# Editing a nanobody against a Thermococcus Mrr domain protein

The target is a type IV restriction endonuclease Mrr domain-containing protein from Thermococcus, or possibly one domain of it. The site spans largely hydrophobic strands and neighbouring helices and loops with charged side chains.

Target sequence: MEVLEIKVKSLLKEAEELCALHGFRAVREFRSKDGSRIDLVILKEDGKVLAVEFENSYKWIKQRILYNAVKAKRAGFNRLVIVYPFNNDPLSRSWVEEYVKDELGVELILVKPDGFLSTLKESLKVKDQ

Starting nanobody: EVQLVESGGGLVQAGGSLGLSCSASGLTFSIYYMGWYRQAPGKQREFVARIRSLGGTDYADTVKGRFTISRDNAKNTVYLQMNSLKPEDTAVYYCSSSLFGTPDYWGQGTLVTVSS

A model of the two together, with the target as the first chain:
């Protein structure tokens, strides 16, 4: 819990730096019109590119993923990254991922914290020179 | 550039087994979902199996219990072990990689022929 929260601040800083370098804008604690909050979003000019949520508990993870997907959809995002530090795969043999994709229209991926920056680079299609 | 290269295809008798592999380069393999799709002549490409970055797997109903997908992140390779093969499994098998559930990259395919 505490270790993930400390790493989250570092990951957020790295995300902001990557985004600034490549013409994206990273916004922490994004407030939607419905009053809900998303941990991090990535924008480009007028476009909504990516929503990111940091999860520090495996408990009720499927319910929280569903809620995060609804938040992302309502905020106008079609892509959601869940940063999930545990070694289990909560989407395996579960209807949740399929429902989020097929019924909400939100593309979803779970990654560990150490894969987060690479996930951003690949999803934003940026390259370092 | 991203490259996915399948290998292991060939001719096999019904009831037999065959192992496919797919080597990936030009991407951060460990964060990608990896998958296998197949396309029989005159048919649409169909999902066969997927393995997520965290290791969870999904299978098409037509292959459950017969096929096993696995990955080795140290070798940037995904595998498909196909057992109890049927003539209906005859197809070109494609490796795929996906960051967000929809394949972003495709291999060139490897032909699997199952004779009766």
């Amino acid at each position: 819990m505490e270790v993930l929260e400390i790493k989250v601040k570092s990951l957020l800083k790295e995300a902001e730096e990557l985004c600034a370098l490549h013409g994206f804008r990273a916004v922490r604690e994004f407030r939607s019109k419905d009053g809900s909050r998303i941990d991090l979003v990535i924008l480009k000019e007028d476009g909504k590119v990516l929503a990111v949520e940091f999860e520090n508990s495996y408990k009720w993870i499927k319910q929280r993923i569903l809620y995060n997907a609804v938040k992302a959809k309502r905020a106008g995002f079609n892509r959601l990254v869940i940063v999930y530090p545990f070694n289990n795969d909560p989407l395996s043999r579960s209807w949740v991922e399929e429902y989020v994709k097929d019924e909400l229209g939100v593309e979803l991926i779970l990654v560990k914290p150490d894969g987060f920056l690479s996930t951003l680079k690949e999803s934003l299609k940026v390259k370092d020179q | 550039e991203v490259q996915l290269v399948e290998s292991g295809g060939g001719l096999v008798q019904a009831g037999g087994s065959l192992g496919l592999s797919c080597s990936a380069s030009g991407l951060t393999f460990s964060i990608y979902y990896m998958g296998w799709y197949r396309q029989a002549p005159g048919k649409q490409r169909e999902f066969v199996a997927r393995i997520r970055s965290l290791g969870g797997t999904d299978y098409a109903d037509t292959v459950k219990g017969r096929f096993t997908i696995s990955r080795d992140n140290a070798k940037n390779t995904v595998y498909l072990q196909m057992n109890s093969l049927k003539p209906e499994d005859t197809a070109v098998y494609y490796c795929s990689s996906s960051l967000f559930g929809t394949p972003d990259y495709w291999g060139q395919g490897t032909l699997v022929t199952v004779s009766s």

All structures and outcomes here are computed, and none has been tested at the bench. Numbering runs sequentially along each chain, without an antibody scheme. Each design modifies the current lead, initially the starting nanobody, whose binding loops are CDR1, CDR2 and CDR3.

## CDR1 and the target's helices

Problem: After Y33F, how well does the nanobody bind?

Solution: Less well, the prediction says. Binder Y33 hydrogen-bonds to target E97 and rests against target I109. Phenylalanine lacks the hydroxyl, so the lost bond may be responsible, though this design has no reliable pose to inspect.

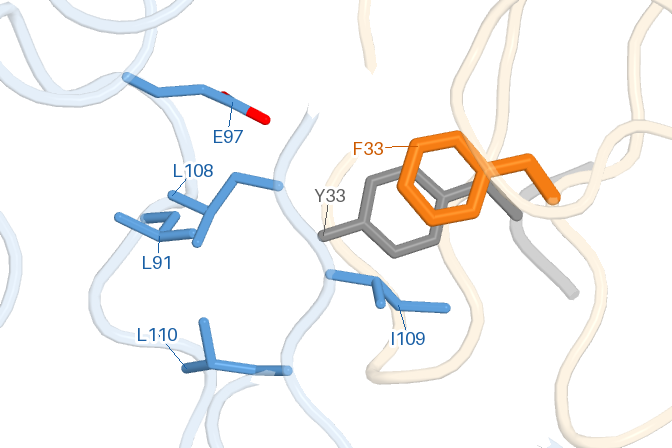
Y33F near target E97 and I109, with the old side chain gray, the new one orange and target residues blue. Here and below, any dashes link polar atoms that lie close in one sampled model; some don't hold up in repeat predictions, and the text doesn't count them.

Problem: Does binding go down with I31Y?

Solution: Yes, predicted binding falls sharply. Binder I31 sits against target G115, S118, T119 and E122. Tyrosine may be too bulky beside this helix, but its placement is uncertain.

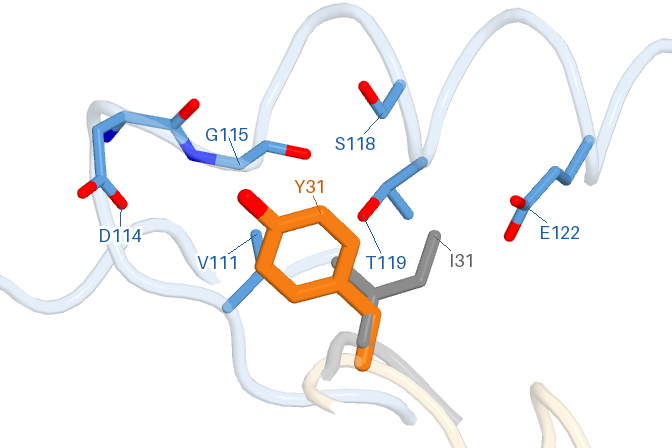
I31Y beside target G115, S118, T119 and E122.

Problem: Does a design with I31V, Y32R and T102E bind better or worse than the current lead?

Solution: Better, by prediction, and it becomes the current lead. The smaller V31 touches target V111 and G115. R32 replaces a hydrogen bond to target E122 with a salt bridge, a pairing of opposite charges. In CDR3, E102 trades threonine's hydrogen bond to target E107 for a salt bridge with target K101. Charge matching plausibly helps, but no edit can be credited alone.

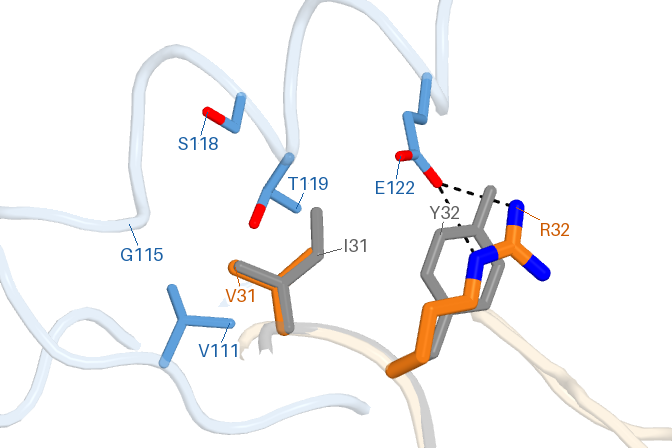
I31V and Y32R with target V111, G115 and E122.

## CDR2 and the acidic patch

Problem: With L54R, G56T and F100Y, is binding tightened or loosened?

Solution: Loosened, as modelled. R54 gives up leucine's contacts with target Y84 and V111 while forming salt bridges to target D89 and E97. T56 loses glycine's backbone hydrogen bond to D89. In CDR3, Y100 hydrogen-bonds to target S123 but leaves target L50, V81 and L108. The pose shifts, and the new polar contacts may not repay the lost packing.

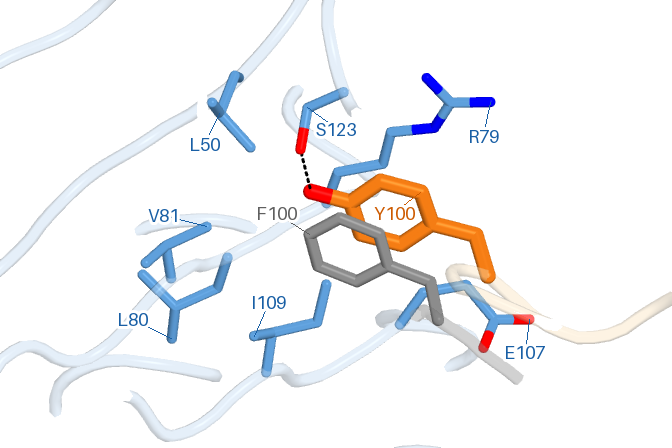
F100Y among target L50, V81, I109 and S123.

Problem: Up, down or flat: where does binding go with L54R alone?

Solution: Down, in the prediction. Arginine pairs with target D89, but again the pose moves and contacts with target Y84 and V111 disappear. In this setting, the salt bridge seems a poor trade for leucine's fit.

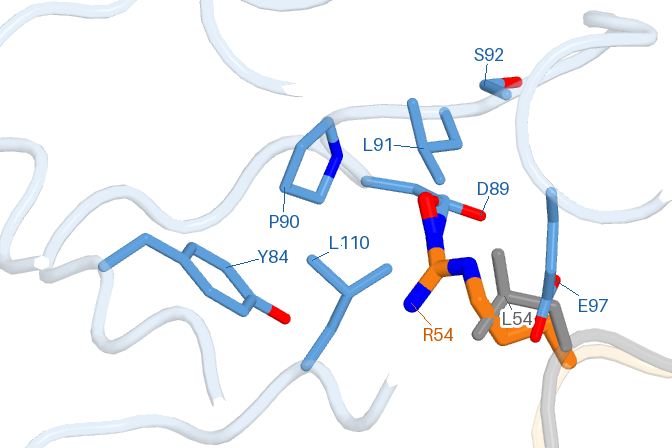
L54R near target Y84, D89 and L110, with the old binder laid onto the new pose.

Problem: What do L54R, G56R and P103I do to affinity?

Solution: Predicted affinity increases, making this the current lead. In a shifted pose, R54 bridges to target D89 and E97 and lies against target L91. R56 exchanges the backbone bond to D89 for a salt bridge with target E98. Binder position 103 makes no lasting contact before or after. The arginines appear to suit this acidic patch together, although an indirect effect of P103I remains possible.

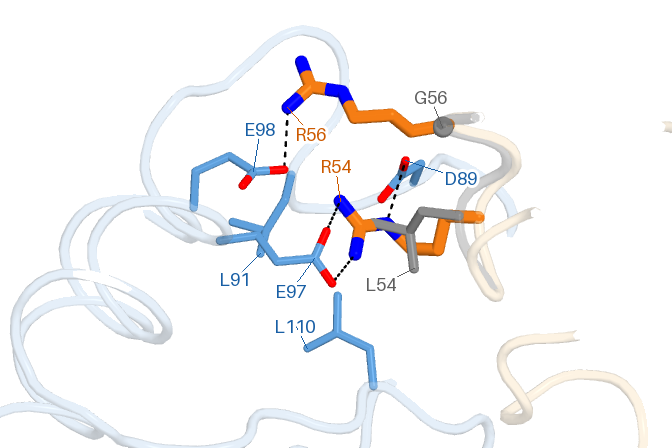
L54R and G56R with target D89, E97 and E98, the old binder superimposed on the new pose.

Problem: How well does the nanobody bind after the reversal R54L?

Solution: It is expected to bind far less well. Leucine touches target D89 but cannot form the salt bridges to D89 and E97. The residue preferred earlier is now disfavored, so the choice at binder position 54 evidently depends on the accompanying edits.

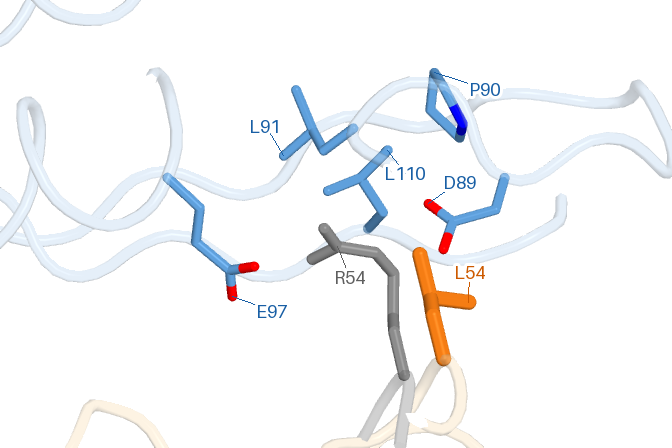
R54L beside target D89, L91 and E97.

## CDR1 and CDR2 around target E97

Problem: Does Y33E bring binding down?

Solution: No, computed binding goes up, and this design becomes the current lead. By now binder Y33 only grazes target E97, and E33 has no persistent target contact. The contacts do not explain the gain.

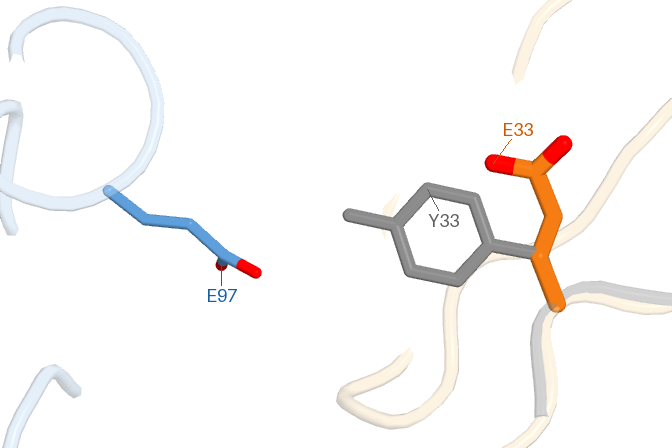
Y33E near target E97.

Problem: Would a design with L27M, V31P and R54P be a better or worse one to order?

Solution: Much worse, going by predicted binding. M27, like leucine, only brushes target E122. P31 keeps target V111 but swaps target I109 for T119. P54 loses the salt bridges to target D89 and E97 and a hydrogen bond to the backbone of target L91. Those losses are a likely cost, and prolines may also constrain the loops.

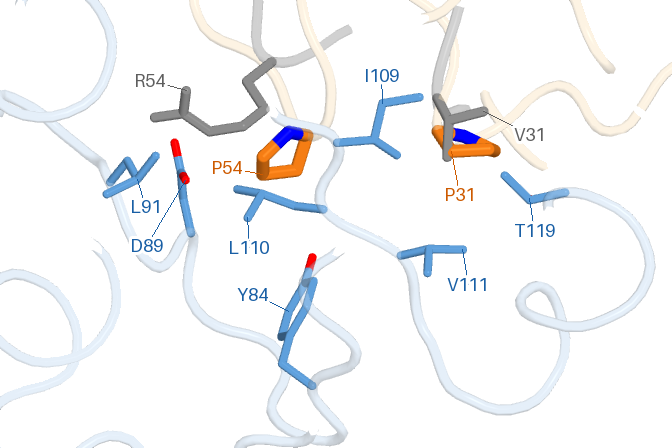
R54P and V31P with target D89, L91, I109 and V111.

## CDR3 on the strands, and the flanking charges

Problem: Do V31M, L99H and F100Q tighten or loosen binding?

Solution: They loosen predicted binding greatly, leaving no trustworthy pose. In the current lead, V31 touches target I109 and V111, L99 touches target I109, E122 and S123, and F100 nestles among target L50, R79, V81, E107, I109 and S123. Polar histidine and glutamine probably suit the hydrophobic parts poorly, though M31 may contribute.

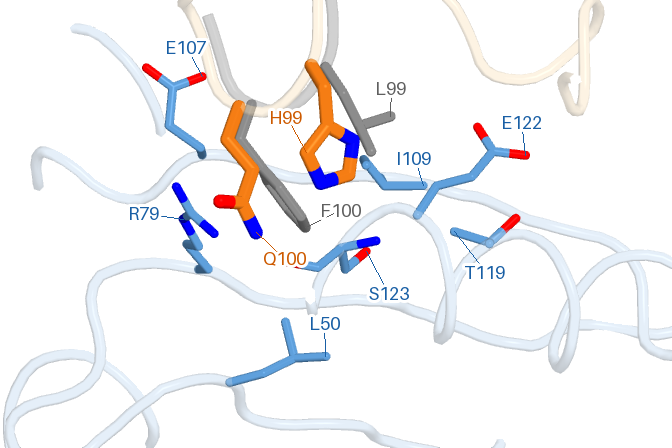
F100Q and L99H near target L50, I109 and S123, with the variant laid onto the earlier design's pose.

Problem: Is binding up, down or flat after T28S, L99V and F100L?

Solution: Down, as computed. S28 preserves threonine's hydrogen bonds to target S118 and E122. The shorter V99 hardly reaches leucine's partners, and L100 loses target L50, V81 and S123 while picking up L108. Elsewhere, binder R52 gains a salt bridge to target D102, and binder R54 loses packing against target D89. Thinner CDR3 packing is a plausible cause.

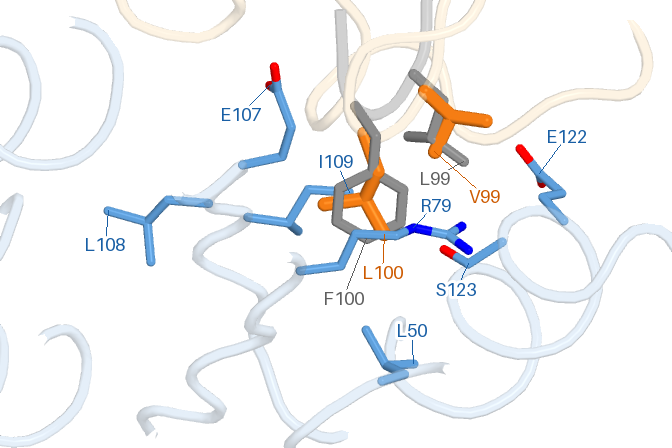
F100L and L99V with target L50, L108, I109 and S123.

Problem: How do V31H, R32K and G101N affect affinity?

Solution: Modelled affinity decreases steeply. Histidine replaces a compact contact with target I109 and V111, lysine alters the group paired with target E122, and asparagine replaces a flexible glycine that skims target E107. Without a dependable pose, the cause stays open.

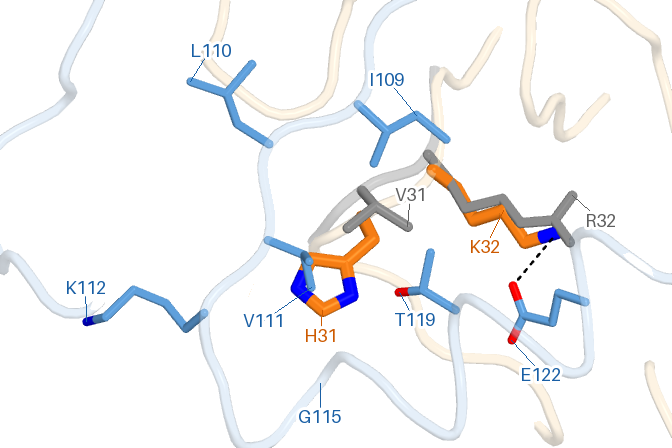
V31H and R32K near target I109, V111 and E122.

Problem: After L27K, L99N and F100Y, how well does the design bind?

Solution: Far less well, according to the prediction, and its placement is unresolved. Binder L27 scarcely meets target E122, whereas L99 and F100 both lie against target I109. Added polarity over the strands is again a suspect, but the edits are not separated.

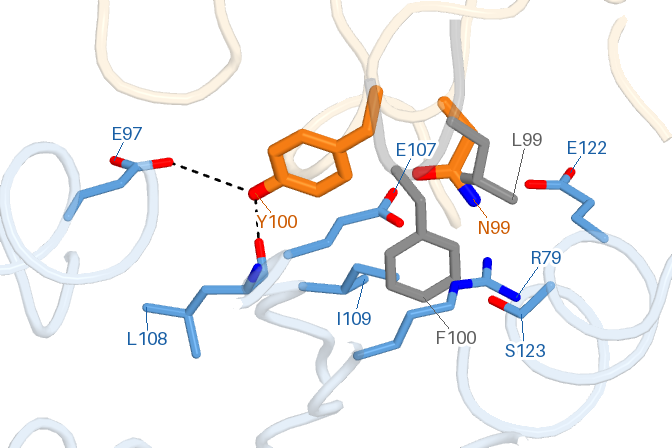
F100Y and L99N beside target R79, I109 and S123.

Problem: Does binding fall with R54G, R56S and E102D?

Solution: Yes, it is predicted to fall a long way, with no settled pose. Glycine and serine cannot replace the arginines' salt bridges to target D89, E97 and E98. Binder E102, now paired with target K125, keeps its charge as aspartate but has less reach. Lost charge pairing is a reasonable explanation.

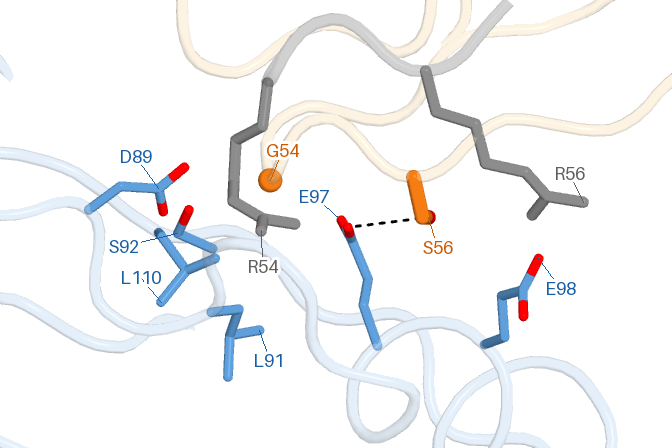
R54G and R56S with target D89, E97 and E98.

Problem: Is F100I better or worse than the current lead?

Solution: Much worse in predicted binding. Isoleucine retains target R79, E107 and I109 but misses target L50, V81 and S123, and binder E102 loses its bridge to target K125. Hydrophobicity alone seems insufficient here: the ring's size and shape probably matter too.

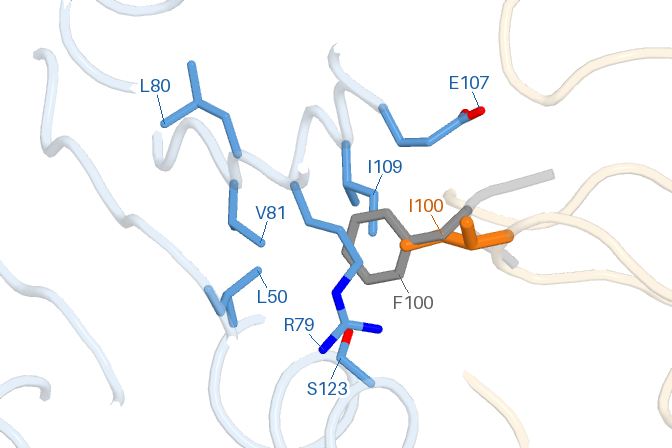
F100I among target L50, R79, V81 and I109.

## The whole interface

The best design is the one produced by the Y33E step, and its predicted binding is far better than the start's. It carries I31V, Y32R, Y33E, L54R, G56R, T102E and P103I, and its interface is modelled with confidence.

Final sequence: EVQLVESGGGLVQAGGSLGLSCSASGLTFSVREMGWYRQAPGKQREFVARIRSRGRTDYADTVKGRFTISRDNAKNTVYLQMNSLKPEDTAVYYCSSSLFGEIDYWGQGTLVTVSS

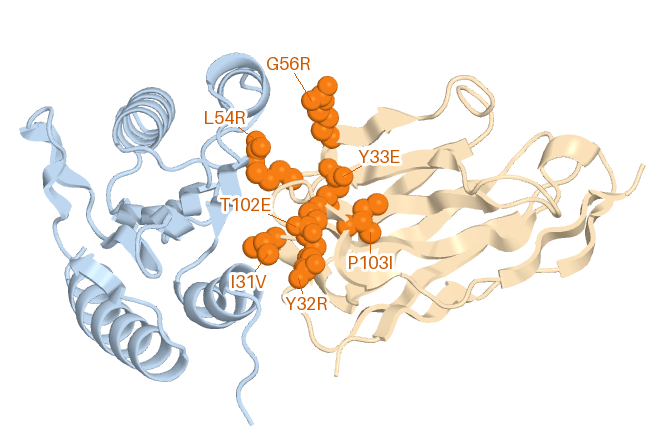
The final complex, with the target pale blue, the binder pale orange and side chains that differ from the start as orange spheres.

The predictions favor a hydrophobic centre over the target's strands: phenylalanine at binder position 100, leucine at 99 and a compact residue such as valine at 31. Around it they favor matched charges, with binder R54 and R56 together facing target D89, E97 and E98, binder R32 facing target E122, and binder E102 near a target lysine. A hydroxyl at binder position 28 supplies hydrogen bonds, and glutamate is preferred to tyrosine at 33 in the final pose, for unclear reasons.

They disfavor bulk at 31, smaller or more polar residues at 99 and 100, and removing the charge at 54 once R56 and I103 are present. Single edits support F100 and R54 directly, while the preferences at 32, 56, 99 and 102 are inferred from combined edits.